# Side-chain replacements in a minibinder against an AIG2 family protein

The starting design was a helical minibinder of 79 residues, modelled with its third helix lying against a bacterial AIG2 family protein.

Target sequence: MNKTDNEIYLRLFVYGTLKRGFWNHDRFCSRAVNIEPATTWGRLYHLPAGFPALEVPETCILAHGTADPIADARTQNSAELSGNAMAQPDGDWDLVHGELMTFANPAFDLPPIDRLEGFNPDGRSMYRRVLVTVSSENQIRPVWLYHYDLGHNGQRVASGQWNQA

Starting binder sequence: MSEKERKIRKELRKEVFKLAKENLQMTEEVKKLFDEFFEENEEEIDEFVEDAAKNPKLFNQIKNQIFKDFLIYLLYKLQ

Computed backbone of the complex, before any changes:
Amino acid sequence: MNKTDNEIYLRLFVYGTLKRGFWNHDRFCSRAVNIEPATTWGRLYHLPAGFPALEVPETCILAHGTADPIADARTQNSAELSGNAMAQPDGDWDLVHGELMTFANPAFDLPPIDRLEGFNPDGRSMYRRVLVTVSSENQIRPVWLYHYDLGHNGQRVASGQWNQA
Amino acid sequence: MSEKERKIRKELRKEVFKLAKENLQMTEEVKKLFDEFFEENEEEIDEFVEDAAKNPKLFNQIKNQIFKDFLIYLLYKLQ
Repeated sequence: MNKTDNEIYLRLFVYGTLKRGFWNHDRFCSRAVNIEPATTWGRLYHLPAGFPALEVPETCILAHGTADPIADARTQNSAELSGNAMAQPDGDWDLVHGELMTFANPAFDLPPIDRLEGFNPDGRSMYRRVLVTVSSENQIRPVWLYHYDLGHNGQRVASGQWNQA
Repeated sequence: MSEKERKIRKELRKEVFKLAKENLQMTEEVKKLFDEFFEENEEEIDEFVEDAAKNPKLFNQIKNQIFKDFLIYLLYKLQ
């Protein structure tokens, strides 16, 4: 299958309970057509209530998610990355480790995950879905993830690896 | 639902309520929405209960996930 044909695939970076081996994976990610290890720049937190959050640098945000998964897949595919798009951003950021998941039918695959993460493009969201640069298999690509805003009192996971049992 | 699953469901609800008390201002509206959340999401919660019964090591993870789902529910209801 040629990824550049008119297929509408959406890429999602996951860093917590959606990863393989974690309890939300099978229910929400079983339709992923590809899963591979990946990294991005950010601050990973373990929140007081026991679930993870990822803050990314605002300067790294390429786009914001909408209510339309097909439009968001097209935004992803049209994004152009500079040659140094994975350069370490200014400030105190960690390399965060997670998984890049590819979904072949985002109109069906993405809305349940948006609901799980509390993404509401028409109002207040718990997590906002944003497009950033992700590194995987020696490639850099625009990839969607769930971003948690400033001001939350989590414990930073400086290793960049959320390993909650 | 088995007797084991009924006991797990009761314990999960109790522990999620404890998290709510620790993390939220427990107004009468929030308490009412907590009850409505469990009633309106009964099938999803039953799936979580089945998972916890099959793998007791997941109890705390499932508790935390249900609490996260309740926070999201509150965010939509109180907008």

Along helix 3, binder Gln65 packed against target Trp23 and hydrogen-bonded to Asn24, while binder Lys68 formed a salt bridge with target Glu117. Binder Leu71, Ile72 and Leu75 gathered around target Met126. From helix 2, binder Phe48 and Asp51 met target Arg27.

All structures and effects on binding were predicted by computer rather than measured.

## Step 1: Q61I/L71M

According to the prediction, the Q61I/L71M variant bound better than the starting design. Both helix 3 positions kept their target partners: Trp23 and Ala165 for Ile61, and Phe51 and Met126 for Met71. Binder Asp51 also gained a hydrogen bond to target Trp23. Neither replacement could be credited alone, and the variant became the parent sequence, the basis for further changes.

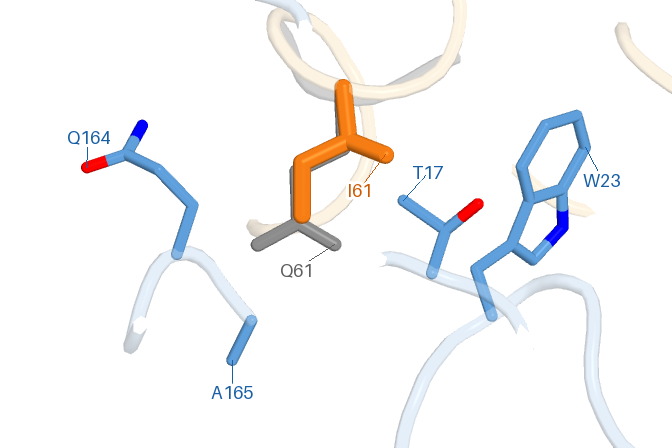
Q61I near target Thr17, Trp23, Gln164 and Ala165, with the old side chain gray, the new one orange and target residues blue. These views use one predicted model apiece and draw its polar contacts as dashes; the text counts only contacts that most of the models share.

## Step 2: Q65V

The Q65V variant showed far poorer predicted binding and was discarded. It could not be placed reliably on the target. Valine is shorter than glutamine and lacks its amide, so losing the hydrogen bond to target Asn24 and the fit against Trp23 was a plausible cause.

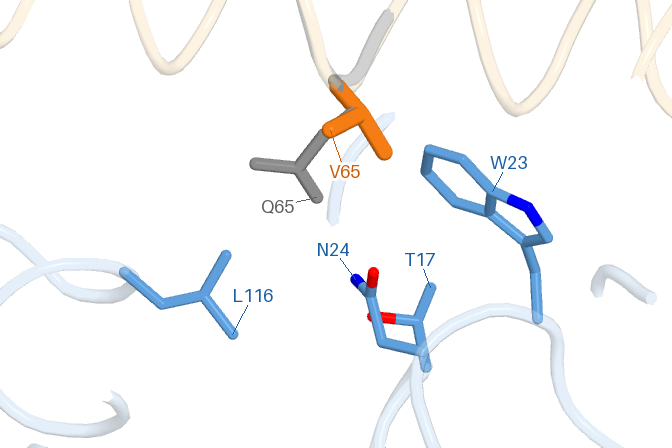
Q65V, laid onto the earlier pose, near target Thr17, Trp23, Asn24 and Leu116.

## Step 3: L75A

The L75A variant was predicted to lose much affinity. Late in helix 3, leucine had rested against target Arg124, Ser125 and Met126, whereas alanine only grazed Arg124. A methyl group was probably too small to cover this loop, and Leu75 stayed.

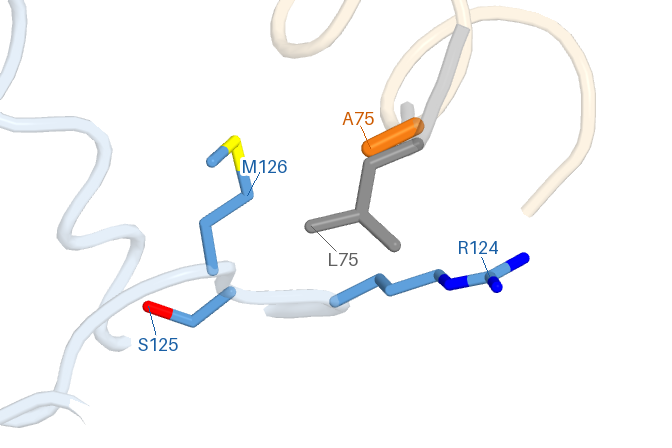
L75A beside target Arg124, Ser125 and Met126.

## Step 4: F48A/Y76R

Computed against the parent sequence, F48A/Y76R was positive for binding. In helix 2, Phe48 had by now settled against target Trp23, and alanine kept that contact. In helix 3, Tyr76 had touched target Asn120, while arginine merely brushed target Arg115. These contacts did not explain the gain. Both replacements were carried forward.

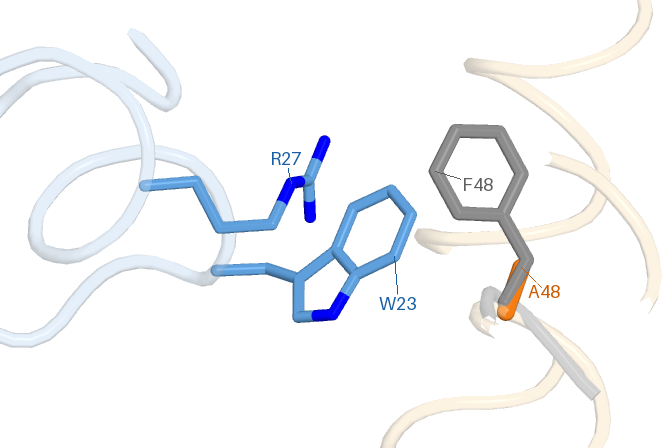
F48A beside target Trp23 and Arg27.

## Step 5: K4L

According to the prediction, K4L bound about as well as the parent sequence. Neither side chain at this helix 1 position made lasting contact with the target, consistent with the flat result. Lys4 was retained.

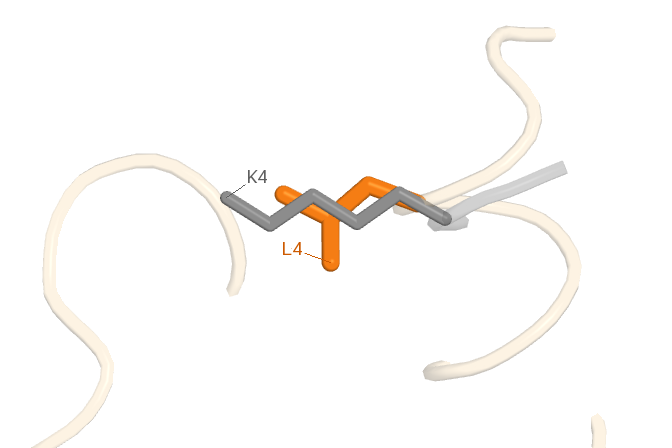
K4L, with no target residue close enough to draw.

## Step 6: I72V/L75D

The I72V/L75D variant showed far poorer modelled binding and was dropped. Val72 still met target Gly118 and Met126, but Asp75 only skimmed the loop where leucine had packed against Met126. A short, charged side chain probably suited this hydrophobic contact badly, echoing step 3, although the smaller valine may have contributed.

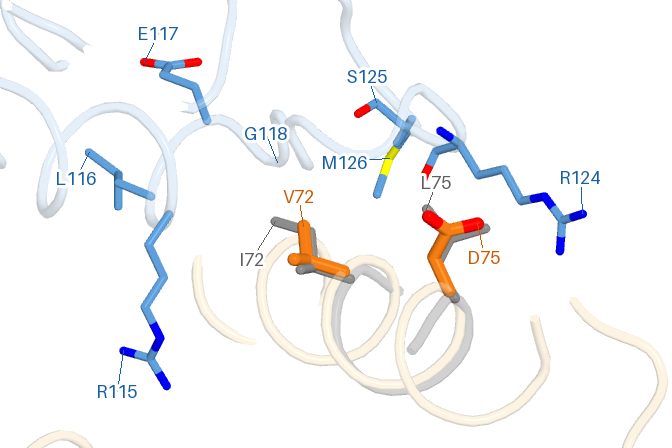
I72V/L75D near target Gly118, Arg124, Ser125 and Met126.

## Step 7: F67L

The F67L variant gained predicted affinity and became the parent sequence. Leucine in helix 3 touched target Ala49, as phenylalanine had. In addition, binder Asn23 in helix 1 now packed against target Pro48 and Ala49 and hydrogen-bonded to the Ala49 backbone. The smaller side chain may have let helix 1 approach this loop, outweighing the contacts lost between binder Ile61 and target Trp23 and between binder Lys68 and target Met126.

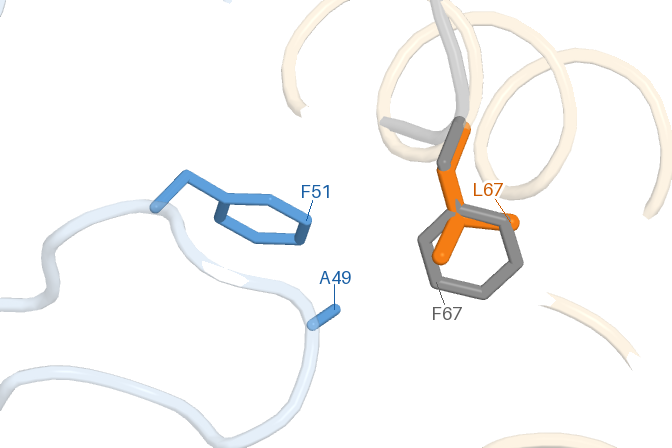
F67L beside target Ala49 and Phe51.

## Step 8: E50K

Compared with the parent sequence, the computed outcome of E50K was essentially flat. Neither glutamate nor lysine at this helix 2 position steadily engaged the target, which probably made the charge reversal unimportant. Glu50 stayed.

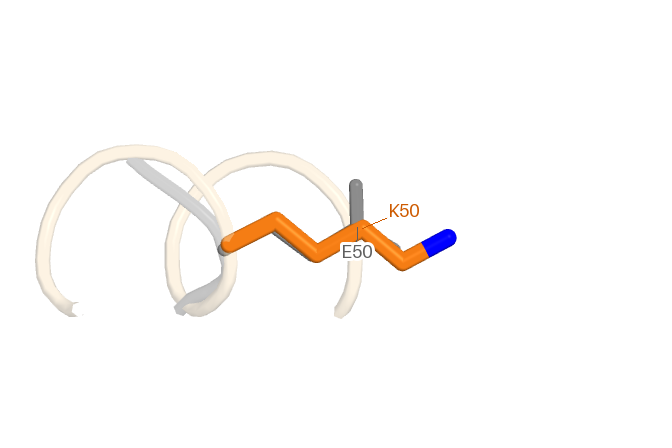
E50K, with no target residue close enough to draw.

## Step 9: I61Y/K68V

According to the prediction, I61Y/K68V bound far worse than the parent sequence, and it was rejected. No dependable bound arrangement emerged. Ile61 had touched target Thr17 and Ala165, while Lys68 had lain against target Phe51 and Tyr127 and paired with Glu117. Valine offers neither the reach nor the charge of lysine, a likely cost, but the bulky tyrosine could also have interfered.

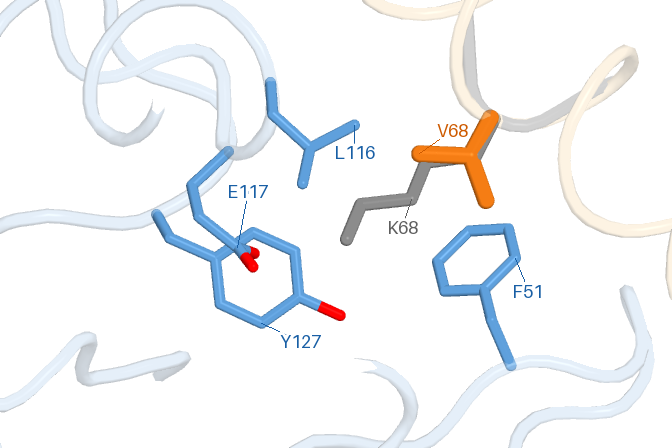
K68V, laid onto the earlier pose, near target Phe51, Leu116, Glu117 and Tyr127.

## Step 10: I62Y

The I62Y variant showed much poorer computed binding. Isoleucine in helix 3 had packed against target Trp23, but tyrosine found no stable partner. Binder Ala48, Asp51 and Leu58 also lost interactions with that tryptophan, although Ile61 gained one. The large ring apparently disturbed the pocket around it, and Ile62 was kept.

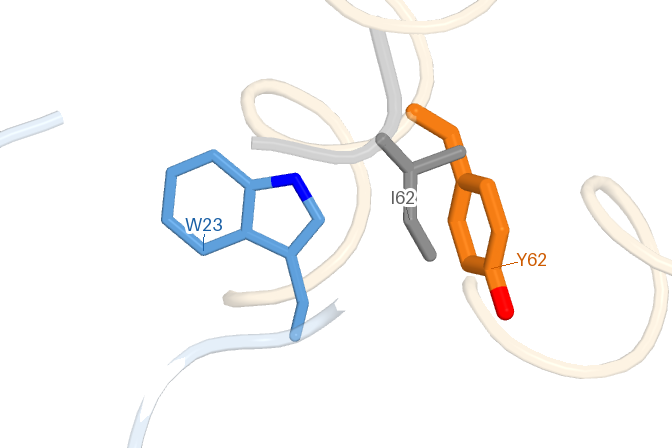
I62Y beside target Trp23.

## Step 11: I61Q

The I61Q variant was predicted to gain affinity, and this return to the original residue was adopted. Whereas isoleucine had touched target Thr17 and Ala165, glutamine packed against target Trp23 and hydrogen-bonded to its backbone, which a hydrocarbon side chain cannot do. Binder Asp51 and Lys68 also gained packing against target Trp23 and Met126, respectively. The result hinted that L71M had driven step 1, though the surrounding sequence had since changed.

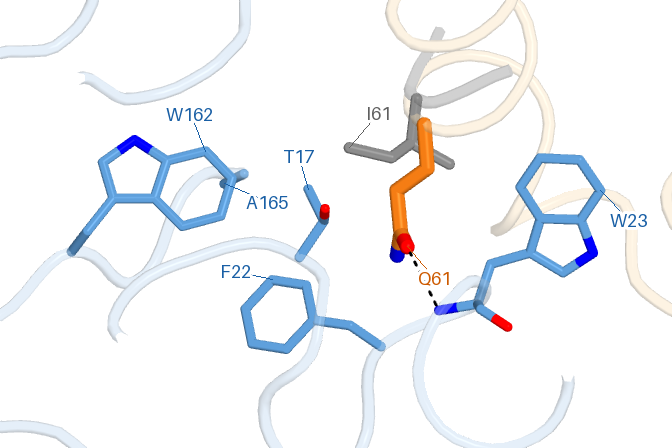
I61Q near target Thr17, Phe22, Trp23, Trp162 and Ala165.

## Step 12: N23L

Computed against the parent sequence, N23L was roughly neutral for binding and was not kept. Leucine preserved the packing against target Pro48 and Ala49 without the backbone hydrogen bond, and binder Asn64 lost its bond to the backbone of target Gly50. Nonpolar contact may have made up for these losses.

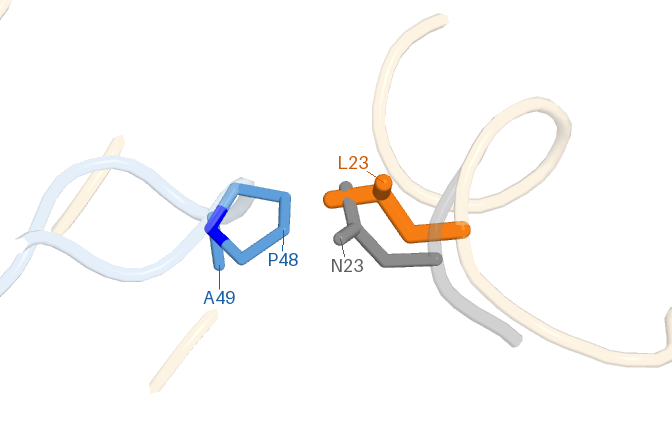
N23L beside target Pro48 and Ala49.

## Step 13: I72E

The prediction had I72E binding far worse than the parent sequence. Glutamate kept the contacts with target Gly118 and Met126 and even hydrogen-bonded to the Met126 backbone. Stripping water from a carboxylate in this hydrophobic patch probably cost more than the new bond returned. Ile72 remained.

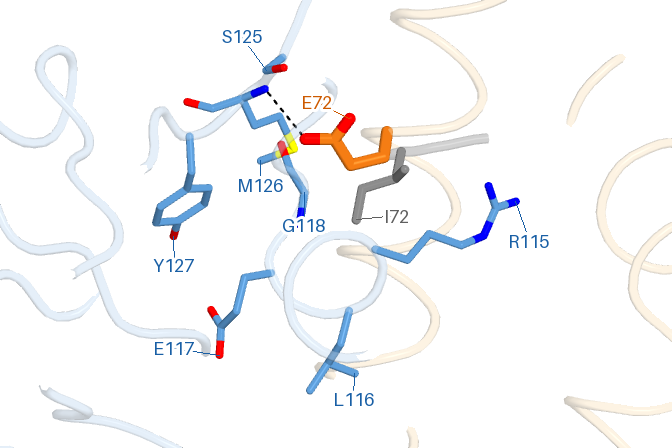
I72E near target Glu117, Gly118, Met126 and Tyr127.

## Step 14: M71Q

The M71Q variant showed poorer predicted binding and was set aside. Methionine had spanned target Phe51 and Met126, whereas glutamine held only Met126. The two side chains are similar in length, so the polar amide was probably a worse partner for the aromatic ring.

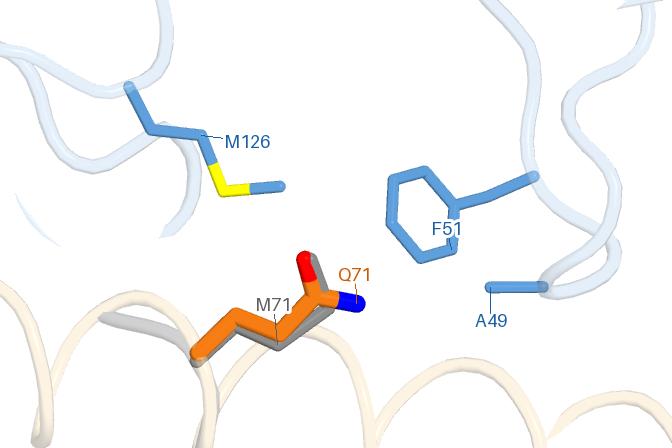
M71Q beside target Ala49, Phe51 and Met126.

## Step 15: N23G/D69L

The N23G/D69L variant suffered a large loss of predicted affinity and was not adopted. Gly23 gave up the contacts with target Pro48 and Ala49, while position 69 in helix 3 only grazed target Leu116 before and after. Lost packing and glycine's tendency to loosen helices offered an explanation, but D69L could not be excluded.

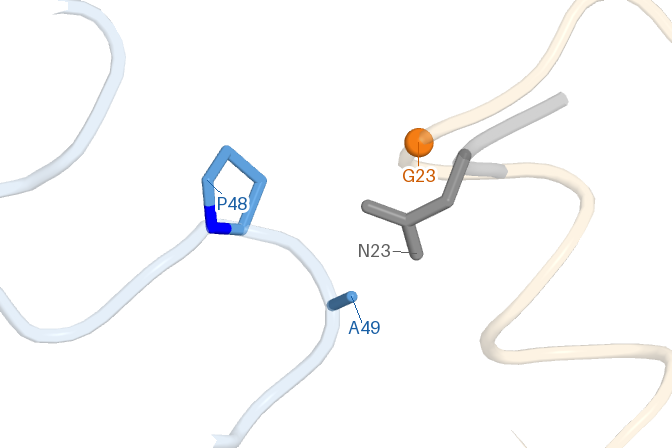
N23G beside target Pro48 and Ala49.

## The resulting design

The best design, F48A/F67L/L71M/Y76R, came from step 11. It was predicted to bind far better than the starting design, with a confidently modelled interface.

Final binder sequence: MSEKERKIRKELRKEVFKLAKENLQMTEEVKKLFDEFFEENEEEIDEAVEDAAKNPKLFNQIKNQILKDFMIYLLRKLQ

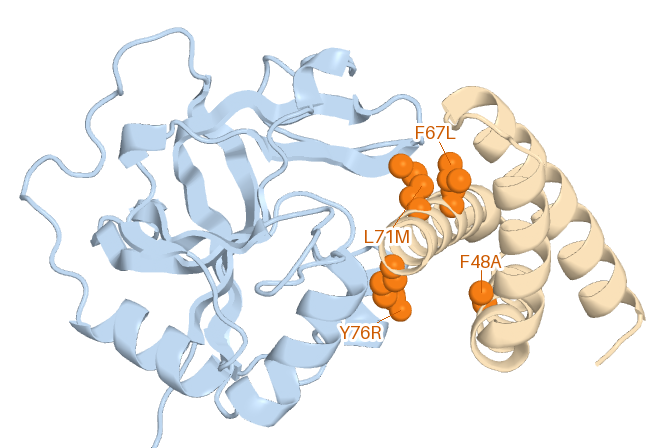
The final complex, with the target pale blue, the binder pale orange and side chains that differ from the start as orange spheres.

## What the target wanted

The predictions favored an interface carried by helix 3. Around target Trp23, they preferred aliphatic Ile62 and hydrogen-bonding Gln61 and Gln65 on the binder, with Ala48, Asp51 and Leu58 completing the pocket. Around target Phe51 and Met126, they favored the binder's hydrophobic Met71, Ile72 and Leu75, and probably the long, positive Lys68 opposite target Glu117. At target Ala49, leucine outperformed phenylalanine at binder position 67, and either asparagine or leucine served at binder position 23.

The changes to avoid were polar or charged residues in the hydrophobic patch, shortened side chains at binder positions 65 and 75, and a bulky ring at position 62.